The target was a single-stranded DNA-binding protein, one of a family that coats and protects exposed DNA strands. The site combined a face of its beta sheet with its acidic C-terminal tail.

Target sequence: MIKLQFIGYLGRDVVRKEVNGNVVLNFPVAVNERFRNREGVLEERTTWVDCSLWNREVMAAHLHQGTLVYVEGGPRVEGYITRTDQPAAAIRLRVYHMQLLSRKDEERRRPAPVEVPAVPEQELVEEQPADDLPF

Starting binder, 86 residues: GDDDDDGVERRFYRLRVRDSKGKRYRLYILVIYDKNEKTLTILLFLDGDPEQIEIDFDPDISKEEVYREAKKRAKAAIKELLKEAQ

Computed backbone of the complex, before any changes:
Amino acid sequence: MIKLQFIGYLGRDVVRKEVNGNVVLNFPVAVNERFRNREGVLEERTTWVDCSLWNREVMAAHLHQGTLVYVEGGPRVEGYITRTDQPAAAIRLRVYHMQLLSRKDEERRRPAPVEVPAVPEQELVEEQPADDLPF
Amino acid sequence: GDDDDDGVERRFYRLRVRDSKGKRYRLYILVIYDKNEKTLTILLFLDGDPEQIEIDFDPDISKEEVYREAKKRAKAAIKELLKEAQ
Repeated sequence: MIKLQFIGYLGRDVVRKEVNGNVVLNFPVAVNERFRNREGVLEERTTWVDCSLWNREVMAAHLHQGTLVYVEGGPRVEGYITRTDQPAAAIRLRVYHMQLLSRKDEERRRPAPVEVPAVPEQELVEEQPADDLPF
Repeated sequence: GDDDDDGVERRFYRLRVRDSKGKRYRLYILVIYDKNEKTLTILLFLDGDPEQIEIDFDPDISKEEVYREAKKRAKAAIKELLKEAQ
């Protein structure tokens, strides 16, 4: 089994489709990375992952452009030719597990978030000195 | 509530941290311990700046030692993230 896991932002609002009575939510996630190249210069790279979430329609209300998510799932790579006749590839991902990480600027009087956790081992900590981590 | 028994422990933390000037940031931490692979991965995400740092550990050490080393590396990485955020 090949599994991909990452944190990233939705690049646009989710697109809902129905296929043979099943709901699929399609959304692109931008994964930003920083690394040093061979010359020691810090570079940034964005990797796009085209995510599909099946039979979880209630999540659609929370999957908007700019939503921060953790995603893990089964990847496949598809090759294609762009409109300008250039070879390209897309990472497609069937989502196995995800968590909404951002809570849209409302920290008070927030209704219960949808995918709050009964995630085992999850802890939410208010203020923490950087030297005193909860794990 | 998860019925996910794949030998992977996932701990998620949402923290507020301060830099040396007292400015506050949100920090997301995901700690993933894979019992079968004997690896621990830490994903860090600083508020409004989606920097990711992945730290893998050798499967030869105990779970307690892995978490101790993970905490040490996370502290160092968070300090670097906070410096870059200034």

All structures and outcomes here were computed, so every verdict on binding is a prediction rather than a measurement.

At the start, the binder's strands covered target I7, Y9, L68, Y70 and L101, while its helix and neighboring strands held tail residues L133, P134 and F135. Each mutant was built on, and compared with, the best design so far, called the baseline.

## Mutant 1: I32V

I32V left predicted binding about unchanged. On binder strand 2, isoleucine had rested against target Y70, whereas the shorter valine only grazed Q5, Y70 and E72. That packing apparently counted for little, and the baseline stayed.

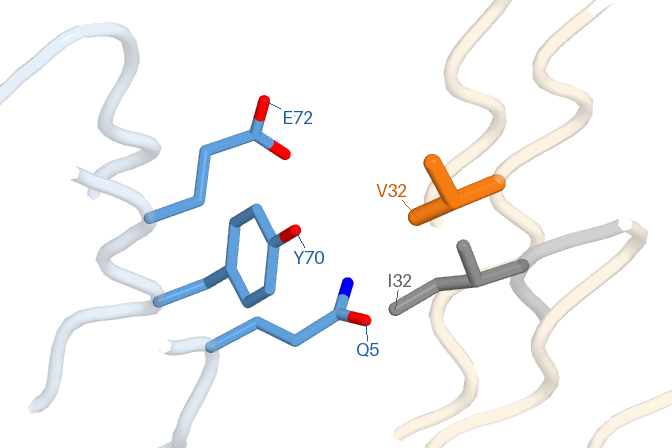
I32V near target Q5, Y70 and E72, with the old side chain gray, the new one orange and target residues blue. Throughout, dashed lines are the polar contacts of just the one model drawn; the text counts only contacts that most of the models share.

## Mutant 2: R14V, Y28M

R14V with Y28M gave a poorer predicted binder. Binder R14 had sat against the like-charged target R103, while binder Y28 covered target L68 and L101 and hydrogen-bonded to the L101 backbone. The mutant could not be placed reliably. Methionine lacks tyrosine's ring and hydroxyl, which may have mattered, but neither substitution was tested alone.

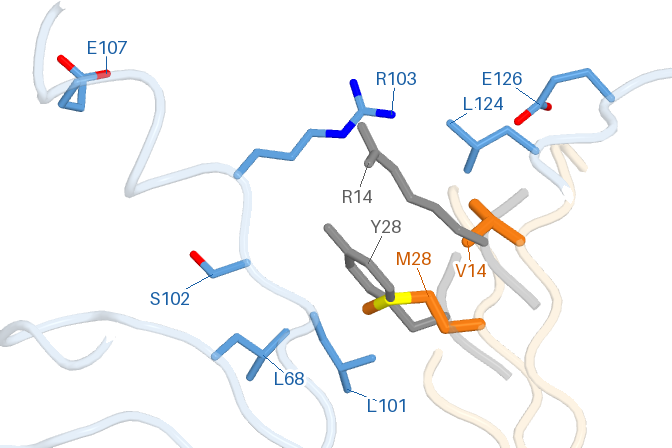
R14V and Y28M near target L68, L101 and R103.

## Mutant 3: R10N, F45Y, K75N

The predicted effect of R10N, F45Y and K75N was negative. Binder R10 had formed a salt bridge with target E72, binder F45 had nestled among target I7, Y9 and L68, and binder K75 had met the tail at D131 and L133. No trustworthy complex emerged. Removing positive charges and bringing a hydroxyl to a greasy patch were both plausible costs.

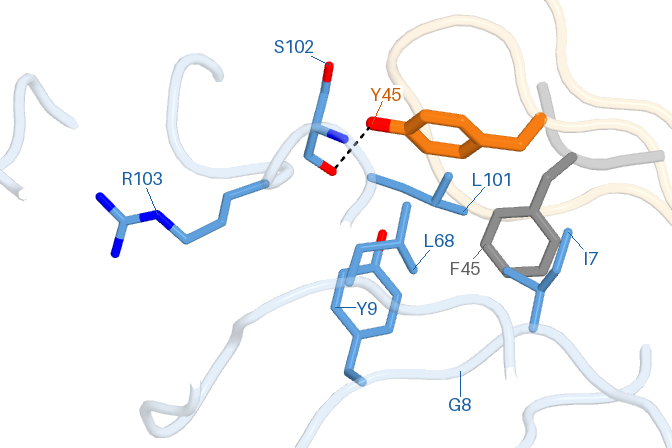
F45Y near target I7, Y9 and L68.

## Mutant 4: I32D, Y67H

Together, I32D and Y67H were predicted to diminish binding, and the binding mode became uncertain. Binder I32 had leaned on target Y70, and helix residue Y67 had just brushed target F135. Since valine was tolerated at 32, aspartate's charge seemed a likelier problem than its size, though the histidine could also have been responsible.

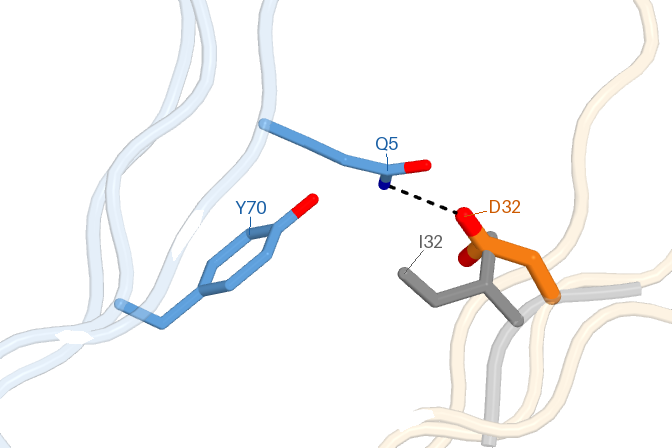
I32D near target Q5 and Y70.

## Mutant 5: F45L, E51Y

F45L plus E51Y made a poorer predicted binder, without a dependable docking position. Binder E51 had made no lasting contact, so suspicion fell on position 45, where leucine might cover target I7, Y9 and L68 less fully than a flat ring. The pairing left that unproven.

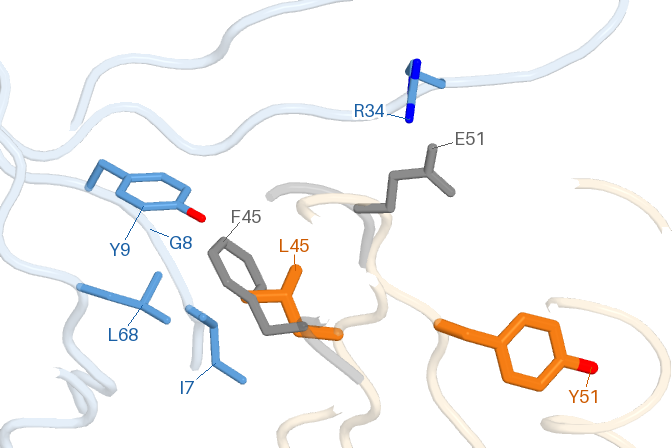
F45L and E51Y near target I7, Y9, R34 and L68.

## Mutant 6: D5E, F12Y

D5E and F12Y were predicted to boost binding and became part of the baseline. Binder loop position 5 made no steady contact in either form. On strand 1, F12 had touched target L101, whereas Y12 lay against target Y70, Q99 and Q122 and hydrogen-bonded to H97.

Tyrosine seemed the likelier contributor, since it can both pack and satisfy a polar neighbor. Elsewhere, binder I42 reached target F135, and binder Y28 lost its bond to the target L101 backbone.

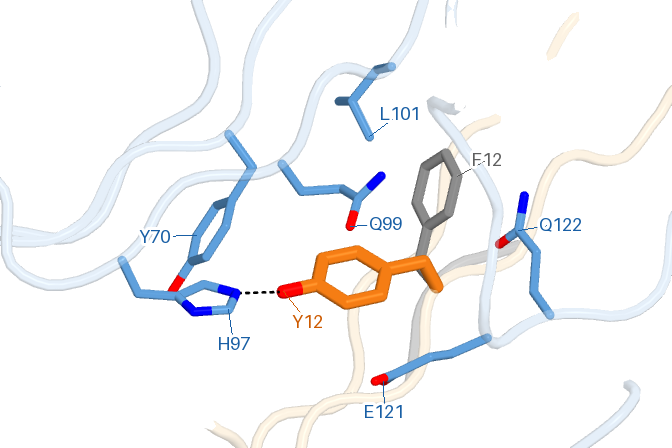
F12Y among target Y70, H97, Q99, L101 and Q122.

## Mutant 7: A74W

A74W had a negative predicted effect. The helix alanine had touched target F135, but tryptophan found no stable contact. The binder shifted, its I29 and V31 let go of F135, and its R16 lost a salt bridge to target E126. The large ring probably crowded the space that held the tail's end.

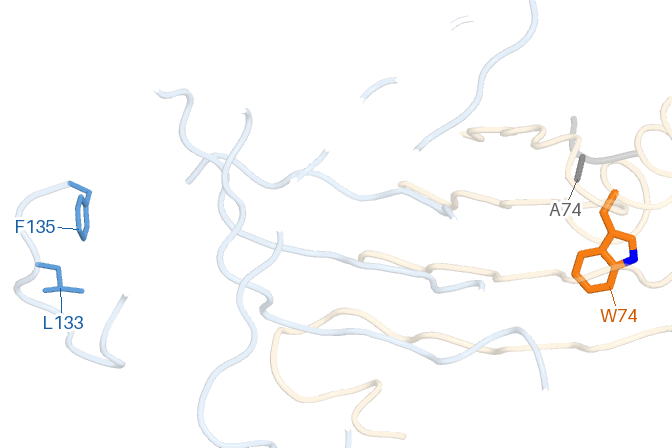
A74W near target L133 and F135.

## Mutant 8: R10N

On its own, R10N was a far poorer predicted binder, with no reliable placement. Binder R10 had paired with target E72 and lain against H97. Asparagine is short and neutral, so it presumably could replace neither interaction. This also made R10N a strong suspect in mutant 3.

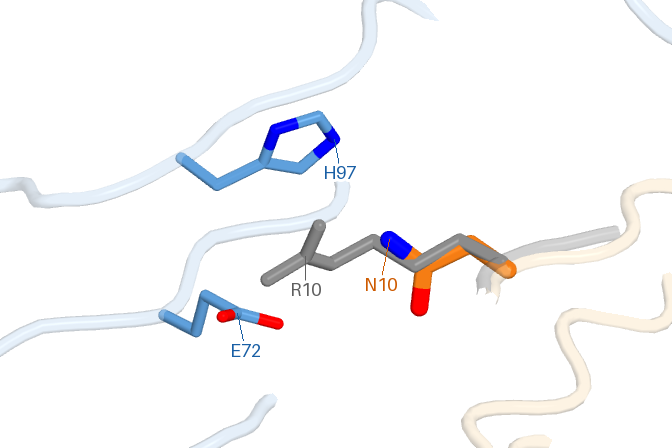
R10N near target E72 and H97, with the mutant laid onto the earlier design's pose.

## Mutant 9: L15I

Predicted binding held about level with L15I. Leucine on binder strand 1 had contacted target V125 and P134, while isoleucine met Q128 instead, and binder R16 lost its salt bridge to target E126. The tail seemed able to accommodate either shape, and the baseline kept leucine.

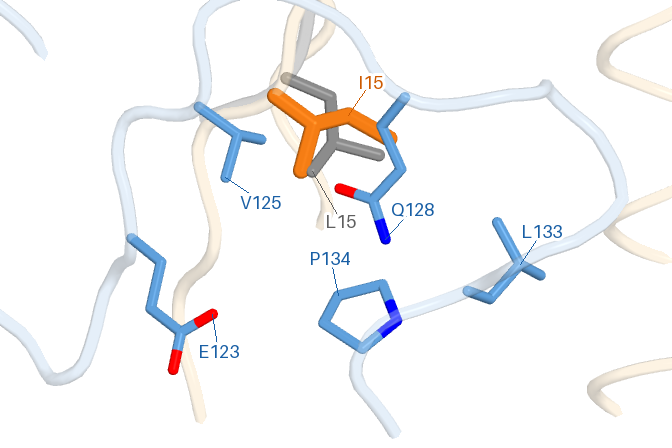
L15I near target V125, Q128 and P134.

## Mutant 10: Y12A, V17D

Y12A combined with V17D was predicted to diminish binding and yielded no convincing complex. Alanine removed the side chain that had met target Y70, Q99 and Q122 and bonded to H97. Binder V17 had only skimmed target Q128 and A130, but aspartate added negative charge near an acidic tail. Either could have hurt.

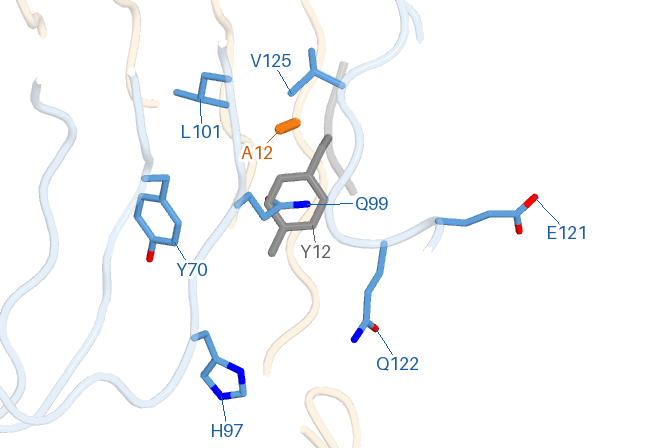
Y12A near target Y70, H97, Q99 and Q122.

## Mutant 11: R10N, E54H

For R10N with E54H, the predicted effect was strongly negative, and the pose was unresolved. Binder E54, on strand 4, had no regular target partner. Losing arginine's hold on target E72 and H97 could account for the result, as in mutant 8, and histidine offered no rescue.

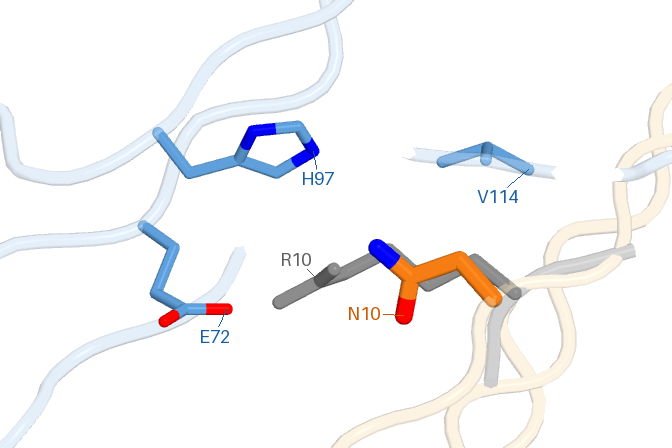
R10N near target E72 and H97.

## Mutant 12: L30M, V31I, Y67A

L30M, V31I and Y67A produced a poorer predicted binder. Binder L30 had spanned target I7 and Y70, but methionine kept only Y70. Binder position 31 still touched target F135, whereas alanine at 67 gave up tyrosine's contact with it.

The binder also moved, separating its K71 from target L133 and its R16 from target E126. Thinner packing against both sheet and tail may explain the loss.

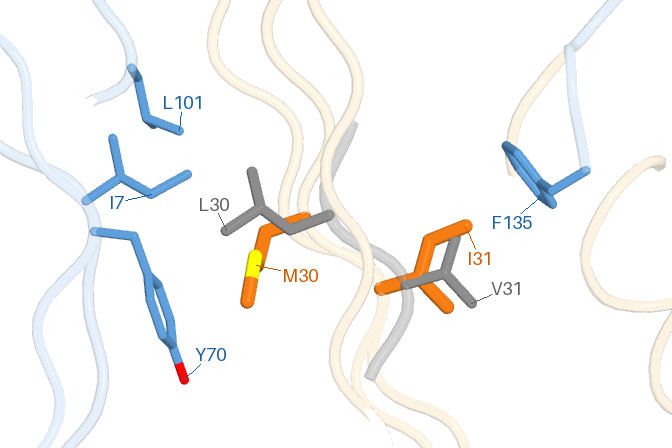
L30M and V31I near target I7, Y70, L101 and F135.

## Mutant 13: Q52F

Q52F was predicted to diminish binding. Glutamine and phenylalanine at this strand 4 position both made only glancing contact with target Q5, so the contacts did not explain the result.

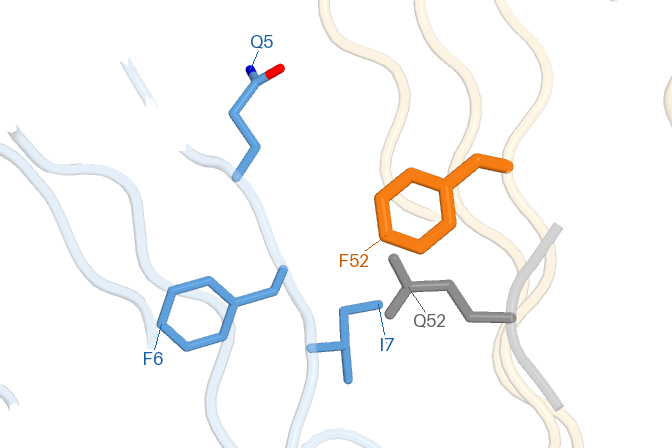
Q52F near target Q5, F6 and I7, with the old binder laid onto the new pose.

## Mutant 14: A74V

A74V gave a better predicted binder and was carried forward. Alanine had reached only target F135, while valine touched L133 as well. Binder Y28 regained its bond to the target L101 backbone, although binder I78 left target L133 and binder R16 lost target E126.

Taken with A74W, this suggested a small hydrophobic space that valine filled and tryptophan overfilled.

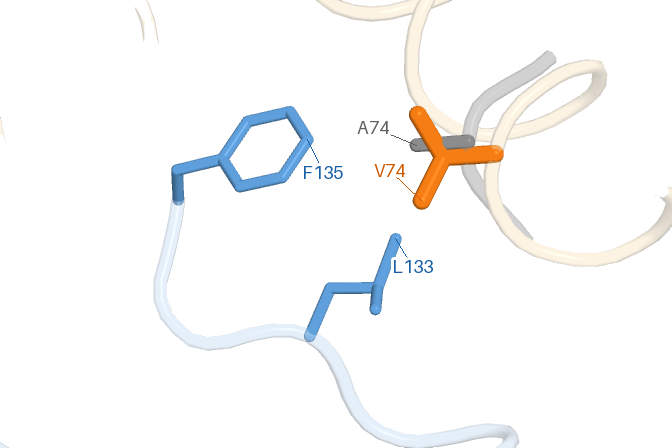
A74V beside target L133 and F135.

## Mutant 15: L30V, D49F

The predicted effect of L30V with D49F was positive, and both entered the baseline. Binder V30 retained target I7 and Y70 but dropped leucine's contact with L101. On strand 4, D49 had hardly reached target R34, whereas F49 spread across target N32, E33, R34 and E44.

Binder L43 also gained target F6 and binder Y13 gained target Q122, while the Y28 bond to the target backbone disappeared. Broader coverage by the ring or closer seating over valine could have helped.

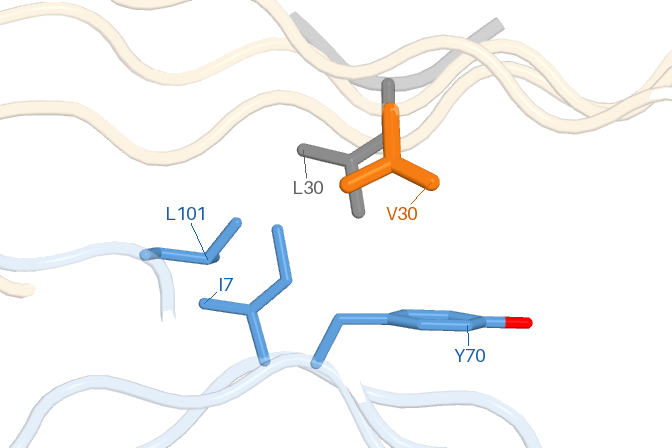
L30V near target I7, Y70 and L101.

## Mutant 16: V17A, K71E

V17A and K71E made little difference to predicted binding and were not kept. Binder K71 had touched target L133 and F135 and bonded to the F135 backbone, but glutamate held only L133. Binder A17 lightly met target A130, where valine had no steady contact.

A new backbone hydrogen bond between binder R16 and target A130 may have offset the losses, which included binder Y13's contact with target Q122.

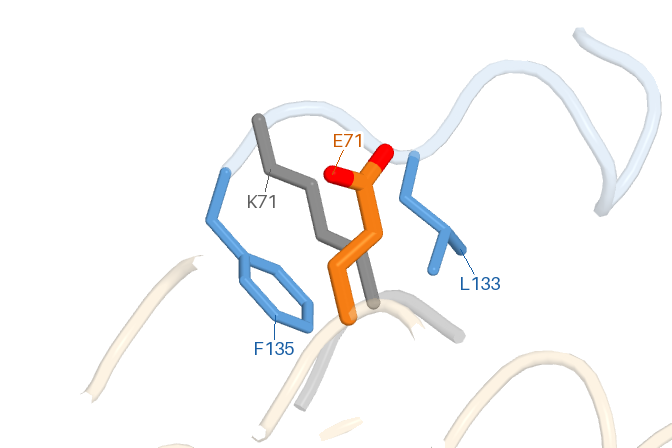
K71E near target L133 and F135.

## Mutant 17: Y12H, I42H, L43F

Y12H, I42H and L43F made a much poorer predicted binder. Binder H12 met target L101 in place of Y70, Q99 and V119. Binder H42 still touched target F135, and binder F43 kept target I7 and Y70 while trading F6 for Q5.

The binder shifted, with its V30 leaving target I7 and its R14 losing a salt bridge to target E106. New contacts from binder R26 and Y28 to E106 did not compensate. Extra bulk at 43 or added polarity at 12 and 42 could have upset the fit.

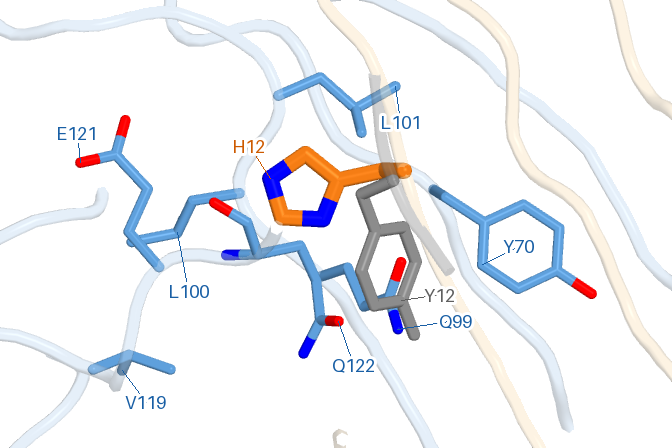
Y12H near target Y70, Q99, L101 and V119.

## Mutant 18: I32V, F49D, P50S

I32V, F49D and P50S were predicted to boost binding and became the baseline. Binder V32 loosened its contact with target Y70, as in mutant 1. The restored binder D49 gave up the ring's broad coverage but hydrogen-bonded to the target R34 backbone. Binder P50 had simply rested against target N32, whereas S50 bonded to it backbone to backbone.

Binder D47 also gained a salt bridge and a backbone hydrogen bond with target R34, though binder R26 lost target E106 and binder K75 lost target D131. Proline lacks a backbone NH, so serine may have allowed strand-like pairing, but it was never tested alone.

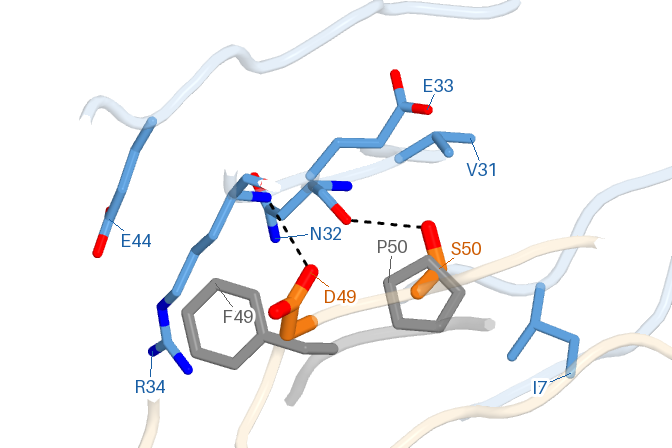
F49D and P50S near target N32, E33 and R34.

## The best design

Mutant 18 was the best overall, a far better predicted binder than the start, with a confidently modeled interface. It carried D5E, F12Y, L30V, I32V, P50S and A74V.

Final sequence: GDDDEDGVERRYYRLRVRDSKGKRYRLYIVVVYDKNEKTLTILLFLDGDSEQIEIDFDPDISKEEVYREAKKRVKAAIKELLKEAQ

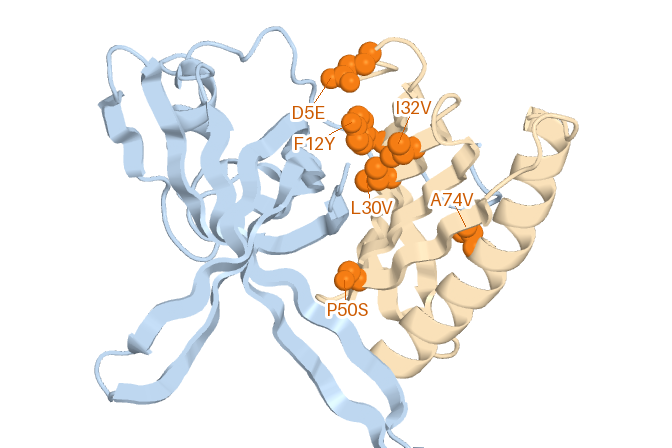
The whole final complex, with the target pale blue, the binder pale orange and side chains that differ from the start as orange spheres.

## What this target wanted

On the target's sheet, the predictions favored hydrophobic cover for I7, Y9, L68, Y70 and L101, supplied by binder Y28, V30, L43 and F45. Beside that patch they favored arginine at binder position 10 for target E72 and, less certainly, tyrosine at 12 for target H97. Near target N32 and R34, the best model used hydrogen bonds and complementary charge from binder D47, D49 and S50.

For the tail, they favored a snug hydrophobic cradle around target L133 and F135, with a modest side chain such as valine at binder 74, supported by Y13, I29, V31, I42, Y67 and K71. Binder R16 and R26 countered the charge of target E127.

The clearest things to avoid were asparagine at binder 10, tryptophan at 74 and, for unexplained reasons, phenylalanine at 52. Replacing binder Y12, Y28, F45 or Y67, or putting a charge at 32, was also disfavored, though only in combination with other substitutions.